Client: The target is a DUF1934 domain-containing protein from Paenibacillus: MSVWSPVKLQIHSVADGEKVNQQVVGEALRKGNALYIRYVEEEQLPGSEPIRNTVKITDHSVKLIRHGGVESEQTFEQGKRLPGFYRSPYSSFALSTDTKELSLSLSNLSGKISFSYDLYVFEEQSGQLSISIEIQEDQ

The starting nanobody, numbered sequentially along its chain, is: QVQLVESGGGLVQAEGSLRLSCLVSGDIFIGYYMGWYRQAPGKQREFVARIENNAIIEYADSVRGRFTISKDNSKKTLYLQMGSLQPEDTAVYYCRLSPRGVYWGQGTQVTVSS

The predicted pose of the binder on its target:
């Protein structure tokens, strides 16, 4: 029986040298050889569904899935440029992420993941980003 | 506490231009979502433009191609450059910042005469 356990998440994003930090409560689950993390974004668009995030972490990859007010998927594997998408009521973009560094340091439901990448929107490089997520099992 | 103060509104003739500014004061300037909304009399507040994570920029269909959102981190200011203004753009414009909770400014009036 698979049971989601509560976790605290520290999410650090850097884009063009600017840092954004978020602290959210979420849940984590190990299933097979993957760690799944889910949480709801604090952003609330008027008249729109909340944005729910699922992060799937395997030995060699991270997949970010957003569902609700924004629909999006991005996959990160070191040294690869992989396709993704971003869709909202206002926009639909083909994305790709060229992952430069991927670091995973996990034990059971806790630890840290970090990755840096070049973001492409359609065929144009839009920016360089880094994301790290610290996961702490909430007792 | 974070405060957002909009400025740059006013009366302008159709086809004119205005640049709105949103000065951010307090402990937080950069948010994951930074954007502009507007509210015309008797209508609900509607989305105009936003920047997500310093990388993804979106516009409402009604303003795409005419409005440009931008920011200047050194001045702690979010901008909305509005061009080709039409009477239906008349509204109170609000900036919004969302890293932890939701912050709104007091609004700045834009009135476009025909």
């Amino acid at each position: 029986m698979s049971v989601w356990s509560p976790v605290k998440l520290q999410i650090h994003s850097v884009a063009d040298g600017e840092k954004v930090n978020q602290q959210v409560v979420g849940e984590a689950l190990r299933k097979g050889n993957a760690l799944y993390i889910r949480y709801v974004e604090e952003e609330q668009l008027p008249g729109s569904e909340p944005i729910r995030n699922t992060v799937k972490i395997t030995d060699h990859s991270v997949k970010l899935i957003r569902h609700g007010g924004v629909e999006s998927e991005q996959t990160f594997e070191q040294g690869k440029r992989l396709p993704g998408f971003y869709r909202s009521p206002y926009s639909s973009f083909a994305l790709s992420t060229d992952t430069k560094e991927l670091s995973l340091s996990l034990s059971n439901l806790s630890g840290k993941i970090s990755f840096s990448y070049d973001l492409y929107v359609f065929e144009e490089q839009s920016g360089q980003l880094s994301i790290s997520i610290e996961i702490q099992e909430d007792q | 506490q974070v405060q957002l103060v909009e400025s740059g509104g006013g009366l302008v003739q159709a086809e004119g231009s205005l640049r709105l500014s949103c000065l951010v004061s307090g402990d937080i300037f950069i948010g994951y979502y930074m954007g502009w909304y507007r509210q015309a009399p008797g209508k609900q507040r509607e989305f105009v433009a936003r920047i997500e994570n310093n990388a993804i920029i979106e516009y409402a269909d009604s303003v795409r191609g005419r409005f440009t959102i931008s920011k200047d981190n050194s001045k702690k200011t979010l901008y909305l450059q509005m061009g080709s203004l039409q009477p239906e753009d008349t509204a109170v414009y609000y900036c919004r910042l969302s890293p932890r909770g939701v912050y709104w400014g007091q609004g700045t009036q834009v009135t476009v005469s025909s």

Consultant: Every structure and outcome here is computed, and none rests on a binding measurement.

Client: The binder's Ile56 packs against target Tyr86 and Phe93, while its Arg96 forms a salt bridge with target Glu43 and a hydrogen bond to the Gln44 backbone. Does Ile56Met/Arg96Ser help or hurt?

Consultant: It is predicted to hurt badly. Met56 keeps the aromatic contacts and adds target Leu95, but Ser96 holds nothing, and binder Tyr37 loses target Pro46. Serine may be too short to reach this loop, though either change could contribute.

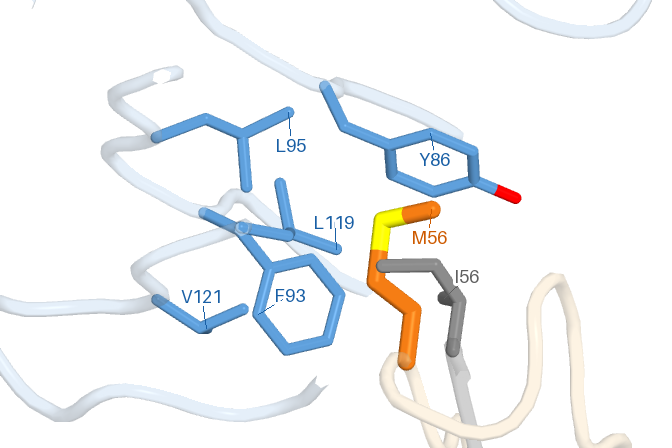
Ile56Met near target Tyr86, Phe93 and Leu95, with the old side chain gray, the new one orange and target residues blue. Here and below, any dashes link polar atoms that lie close in one sampled model; only those that persist from model to model count as bonds in the text.

Client: Binder Tyr32 rests on target Val20; binder Glu52 pairs with target Arg66 and hydrogen-bonds to Tyr86. Should I expect Tyr32Leu/Glu52Phe to leave binding intact, or change it?

Consultant: Expect a change for the worse. The binder shifts, putting Leu32 against target Glu41, Ile51 and Arg66, and Phe52 against Arg66, Val70 and Tyr86. Binder Tyr33 loses its hydrogen bonds. Nonpolar packing probably substitutes poorly for that polar network.

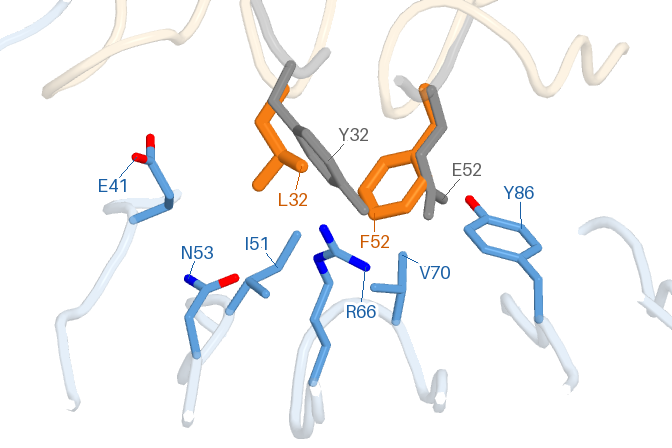
Tyr32Leu/Glu52Phe near target Glu41, Ile51, Arg66 and Tyr86, with the old binder laid onto the new pose.

Client: Binder Tyr59 only grazes target Tyr90. After Tyr59Leu, is this a worse binder than the best design so far?

Consultant: Yes, it is predicted to bind worse. Leu59 grazes the same residue, and contacts elsewhere are both gained and lost, offering no clear explanation.

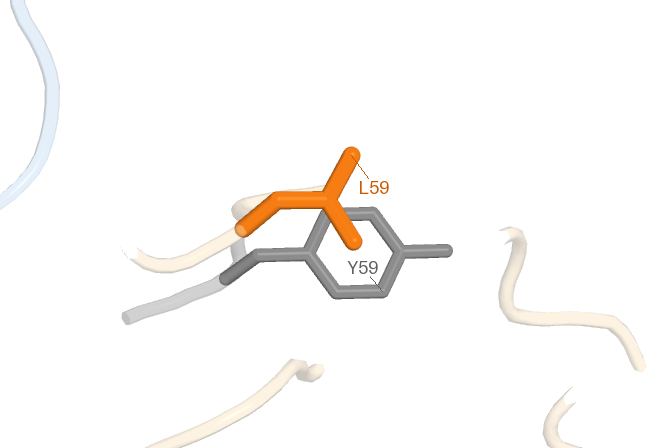
Tyr59Leu, with no target residue close enough to draw.

Client: Binder Tyr33 hydrogen-bonds to target Glu41 and Arg66 and packs against Glu43. Does Tyr33Phe make the association less stable?

Consultant: Yes, far less stable in the prediction. Phe33 only brushes Glu41 and Arg66. Since just the hydroxyl is removed, that group likely anchors the ring among these charged residues.

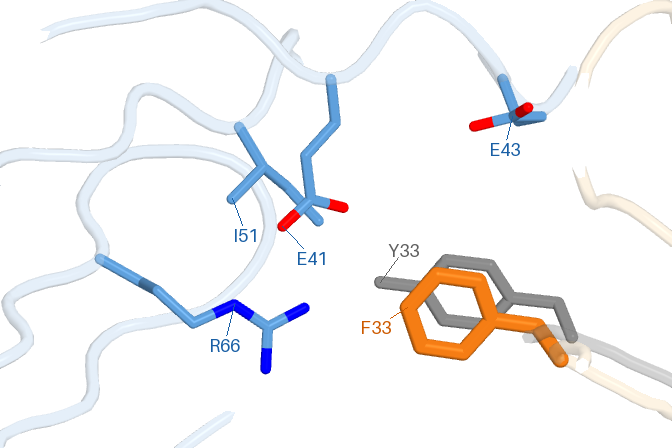
Tyr33Phe near target Glu41, Glu43 and Arg66.

Client: Binder Ile56 sits against target Tyr86 and Phe93, and binder Ile57 skims Phe93. Suppose I say Ile56Leu/Ile57Asn would impair recognition. True?

Consultant: Not true; predicted recognition stays steady. Leu56 keeps the packing and adds target Val121, while Asn57 remains peripheral, although binder Glu52 and Ala55 lose hydrogen bonds. This hydrophobic patch seems to accept either branched side chain. The starting design stays in place.

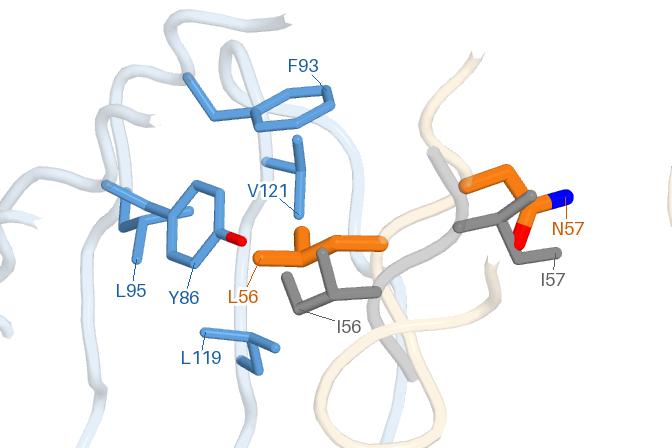
Ile56Leu/Ile57Asn near target Tyr86, Phe93 and Val121.

Client: Binder Asn54 packs on target Ala15 and hydrogen-bonds to its backbone; binder Arg100 hardly touches target Asn21. Does Asn54Lys/Arg100Tyr hurt binding?

Consultant: Yes, predicted binding suffers greatly. Lys54 only grazes target Asp16 and Ser126, and Tyr100 grazes Glu42. Lysine may fit poorly where a compact polar residue sat, and losing arginine near an acidic stretch may also matter.

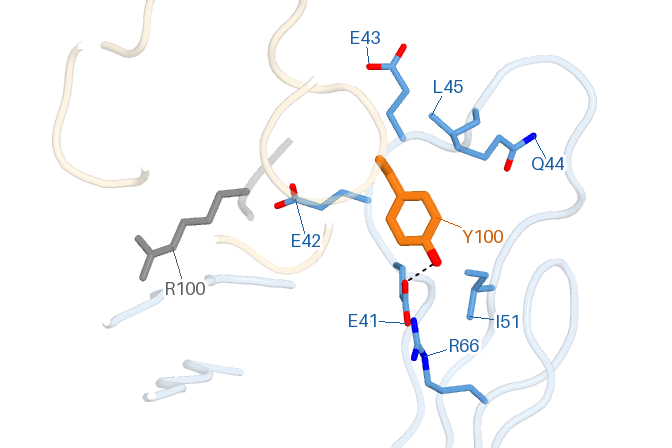
Arg100Tyr near target Glu42, Glu43 and Gln44, with the old binder laid onto the new pose.

Client: Binder Tyr32 contacts target Val20, and binder Asn53 lightly touches target Ser13, Ala15 and Leu129. Does Tyr32Phe/Asn53Asp help or hurt?

Consultant: It hurts severely in the prediction, and no reliable pose emerges. An added negative charge may clash with this glutamate-rich surface, but the missing hydroxyl could also be responsible.

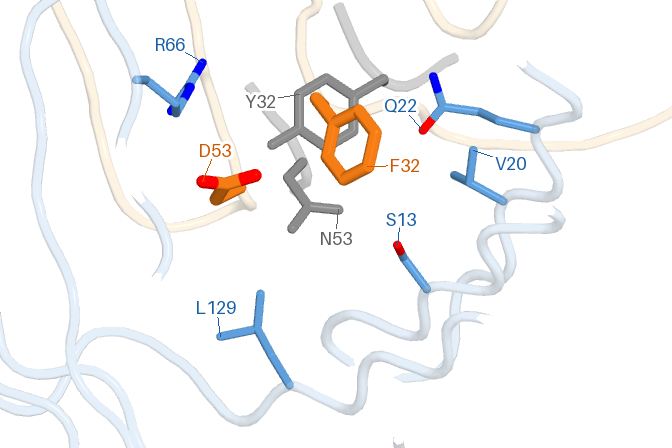
Tyr32Phe/Asn53Asp near target Ser13, Val20, Gln22 and Leu129.

Client: Binder Pro99 and Val102, both in CDR3, have no lasting target contact. Should I expect Pro99Thr/Val102Thr to leave binding intact, or change it?

Consultant: Expect it to worsen. Thr99 brushes target Glu43 and Thr102 stays free, while binder Asn54 and Arg64 lose hydrogen bonds to the target's backbone. The local contacts do not explain this.

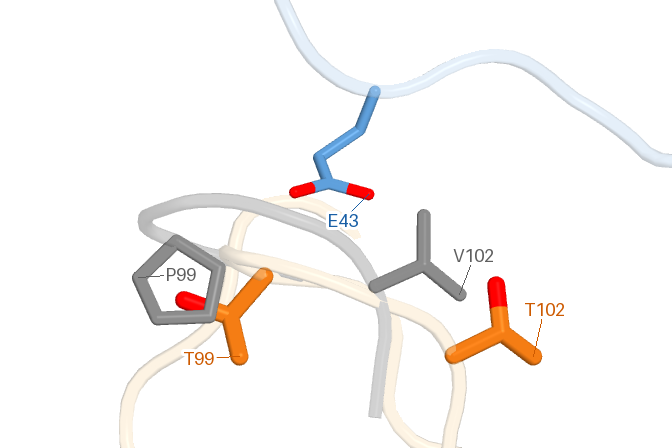
Pro99Thr/Val102Thr near target Glu43.

Client: Back to binder Asn54, which holds target Ala15. Is the binder worse after Asn54Ser than the best design so far?

Consultant: No, it is predicted to bind about the same, so Asn54 stays. Ser54 hydrogen-bonds to target Glu18 instead, and binder Lys71 gains a salt bridge there. A small polar residue apparently can switch partners at little cost.

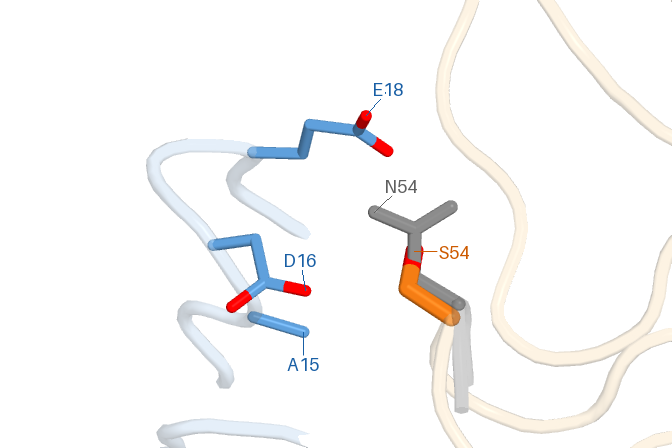
Asn54Ser near target Ala15, Asp16 and Glu18.

Client: With binder Asn54 on target Ala15 and binder Pro99 lacking a steady partner, does Asn54Ile/Pro99Ala make the association less stable?

Consultant: Yes, predicted stability falls sharply, and the binder cannot be placed with confidence. Isoleucine offers no side-chain hydrogen bond, which fits a preference for small polar residues at 54, but Ala99 may share the blame.

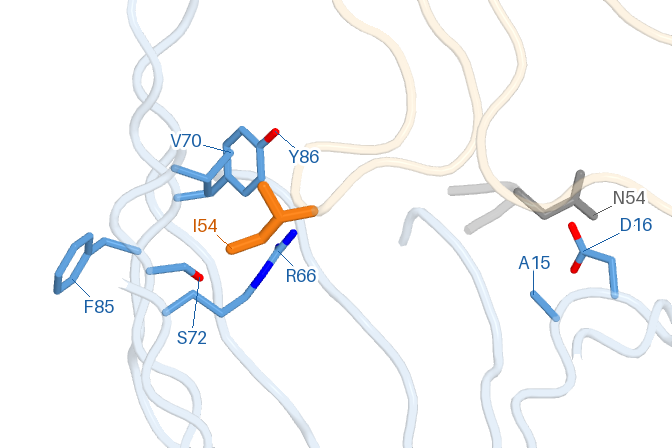
Asn54Ile, laid onto the earlier design's pose, near target Ala15, Asp16 and Arg66.

Client: Binder Ser98 lies against target Glu43. My claim is that Ser98Asp would impair recognition. True?

Consultant: True, predicted recognition is greatly impaired, with no dependable pose. The likely cause is repulsion between the new carboxylate and target Glu43.

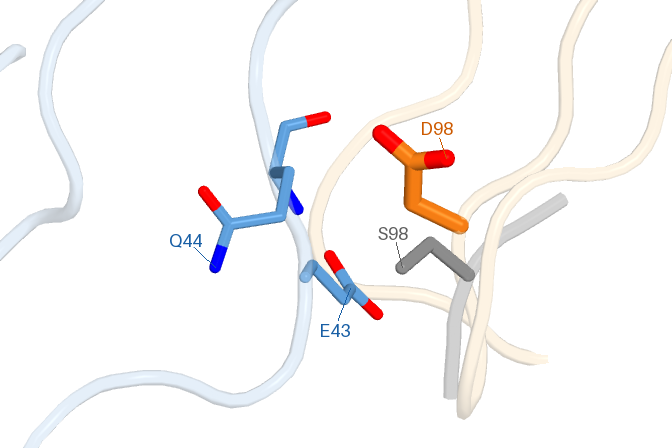
Ser98Asp near target Glu43 and Gln44.

Client: Binder Glu52 links target Arg66 and Tyr86. Does Glu52Asp hurt binding?

Consultant: Yes, it is predicted to hurt. Asp52 keeps the Arg66 salt bridge but misses Tyr86, and binder Tyr33 loses its hydrogen bond to Arg66. Charge alone seems insufficient; glutamate's length probably helps organize this cluster.

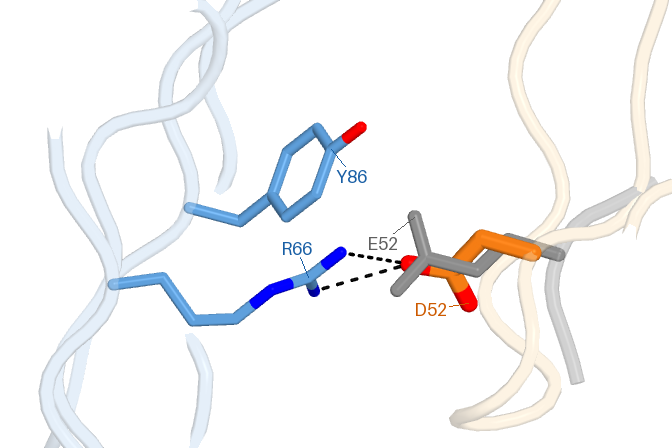
Glu52Asp near target Arg66 and Tyr86.

Client: Binder Glu58 hydrogen-bonds to target Tyr86, Ser88 and Ser91, while binder Arg96 holds target Glu43 and the Gln44 backbone. Does Glu58Asp/Arg96Phe help or hurt?

Consultant: It is predicted to help, and this candidate becomes the best design so far. Asp58 keeps its bonds to the serines, and Phe96 packs on target Pro46. Binder Tyr37 gains a hydrogen bond to that proline's backbone, and binder Lys71 and Arg100 pair with target Glu18 and Glu42. Aromatic packing against proline plausibly replaces the lost salt bridge, though neither change can be credited alone.

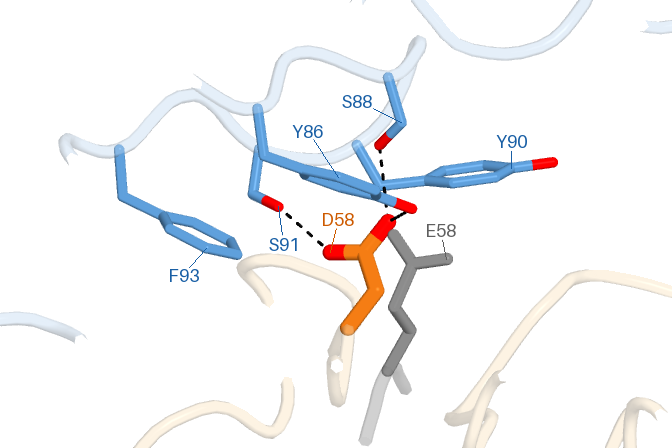
Glu58Asp near target Tyr86, Ser88, Tyr90 and Ser91.

Client: In that design, binder Ala55 only skims target Leu119, Ser126 and Leu129, and binder Pro99 skims Glu43. Should I expect Ala55Leu/Pro99Ser to leave binding intact, or change it?

Consultant: Expect a change for the better, and both are carried forward. Leu55 packs against target Ala15, Gly127 and Leu129, while Ser99 makes a backbone-to-backbone hydrogen bond with Gln44. Leucine probably fills spare hydrophobic space, and replacing proline frees a backbone NH. Their separate shares are unknown.

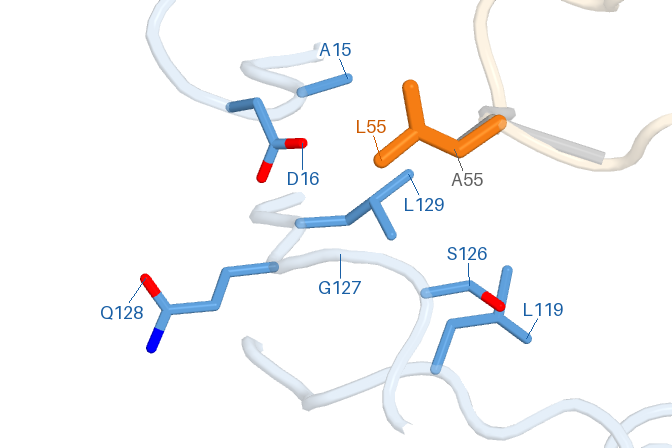
Ala55Leu near target Ala15, Gly127 and Leu129.

Client: Binder Asn53 now has only glancing contact with target Ala15, Val20, Glu43 and Leu129. Is the binder worse after Asn53Arg than the best design so far?

Consultant: No, it is predicted to bind better, so Arg53 is kept. It lies along target Val20 and Gln22 and forms a salt bridge with Glu43. Length and positive charge both seem to suit this spot, consistent with the poor showing of the candidate containing Asp53.

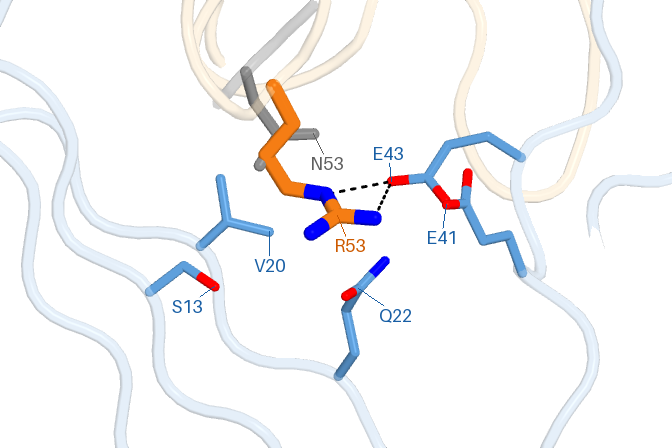
Asn53Arg near target Val20, Gln22 and Glu43.

Client: Binder Phe96 rests on target Pro46, and binder Ser99 bonds to Gln44 through their backbones. Does Phe96Ser/Ser99Arg make the association less stable?

Consultant: Yes, it is predicted to be less stable. Ser96 again has no steady contact, Arg99 bonds to the backbone of target Glu43 instead, and binder Tyr37 loses its hydrogen bond to Pro46. Both candidates with Ser96 fare poorly, suggesting that this position needs bulk, although each carries another change.

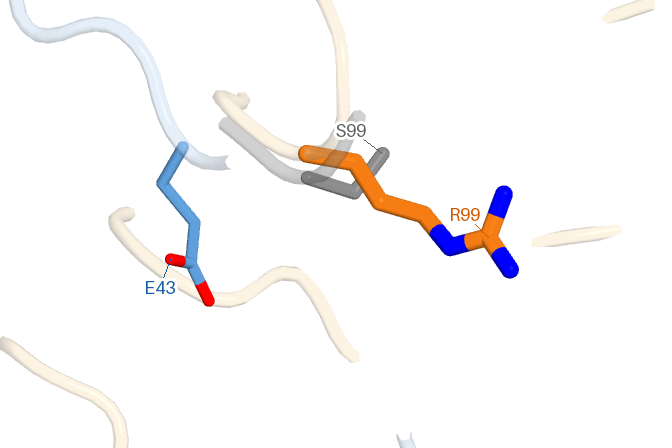
Ser99Arg near target Glu43.

Client: Which design is best overall?

Consultant: The one carrying Asn53Arg/Ala55Leu/Glu58Asp/Arg96Phe/Pro99Ser. It is predicted to bind far better than the start, with a confidently modelled interface. Its sequence is: QVQLVESGGGLVQAEGSLRLSCLVSGDIFIGYYMGWYRQAPGKQREFVARIERNLIIDYADSVRGRFTISKDNSKKTLYLQMGSLQPEDTAVYYCFLSSRGVYWGQGTQVTVSS

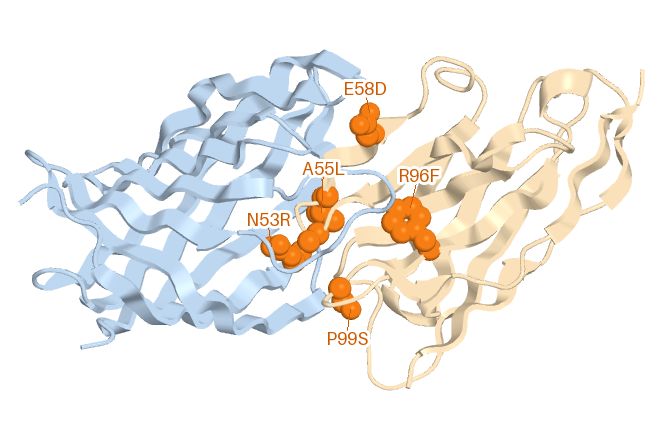
The final complex, with the target pale blue, the binder pale orange and side chains that differ from the start as orange spheres.

Client: So what does this target want from a binder?

Consultant: The predictions favor a polar core, with the hydroxyl of binder Tyr33 bonding to target Glu41 and Arg66, and a full-length Glu52 reaching Arg66 and Tyr86. Around it they favor hydrophobic packing: leucine at binder position 55 against target Ala15 and Leu129, isoleucine or leucine at 56 against Tyr86 and Phe93, and phenylalanine at 96 against Pro46. Binder Asp58 suits target Ser88 and Ser91, and position 54 accepts a small polar residue. The target's acidic stretch is well met by binder Arg53 and Arg100, with Ser98 and Ser99 bonding to the target's Gln44 backbone.

They disfavor negative charge at binder position 98, removing the Tyr33 hydroxyl, shortening Glu52 and putting leucine at 59. Aspartate at 53, lysine or isoleucine at 54 and serine at 96 also look best avoided, though that evidence comes only from paired changes.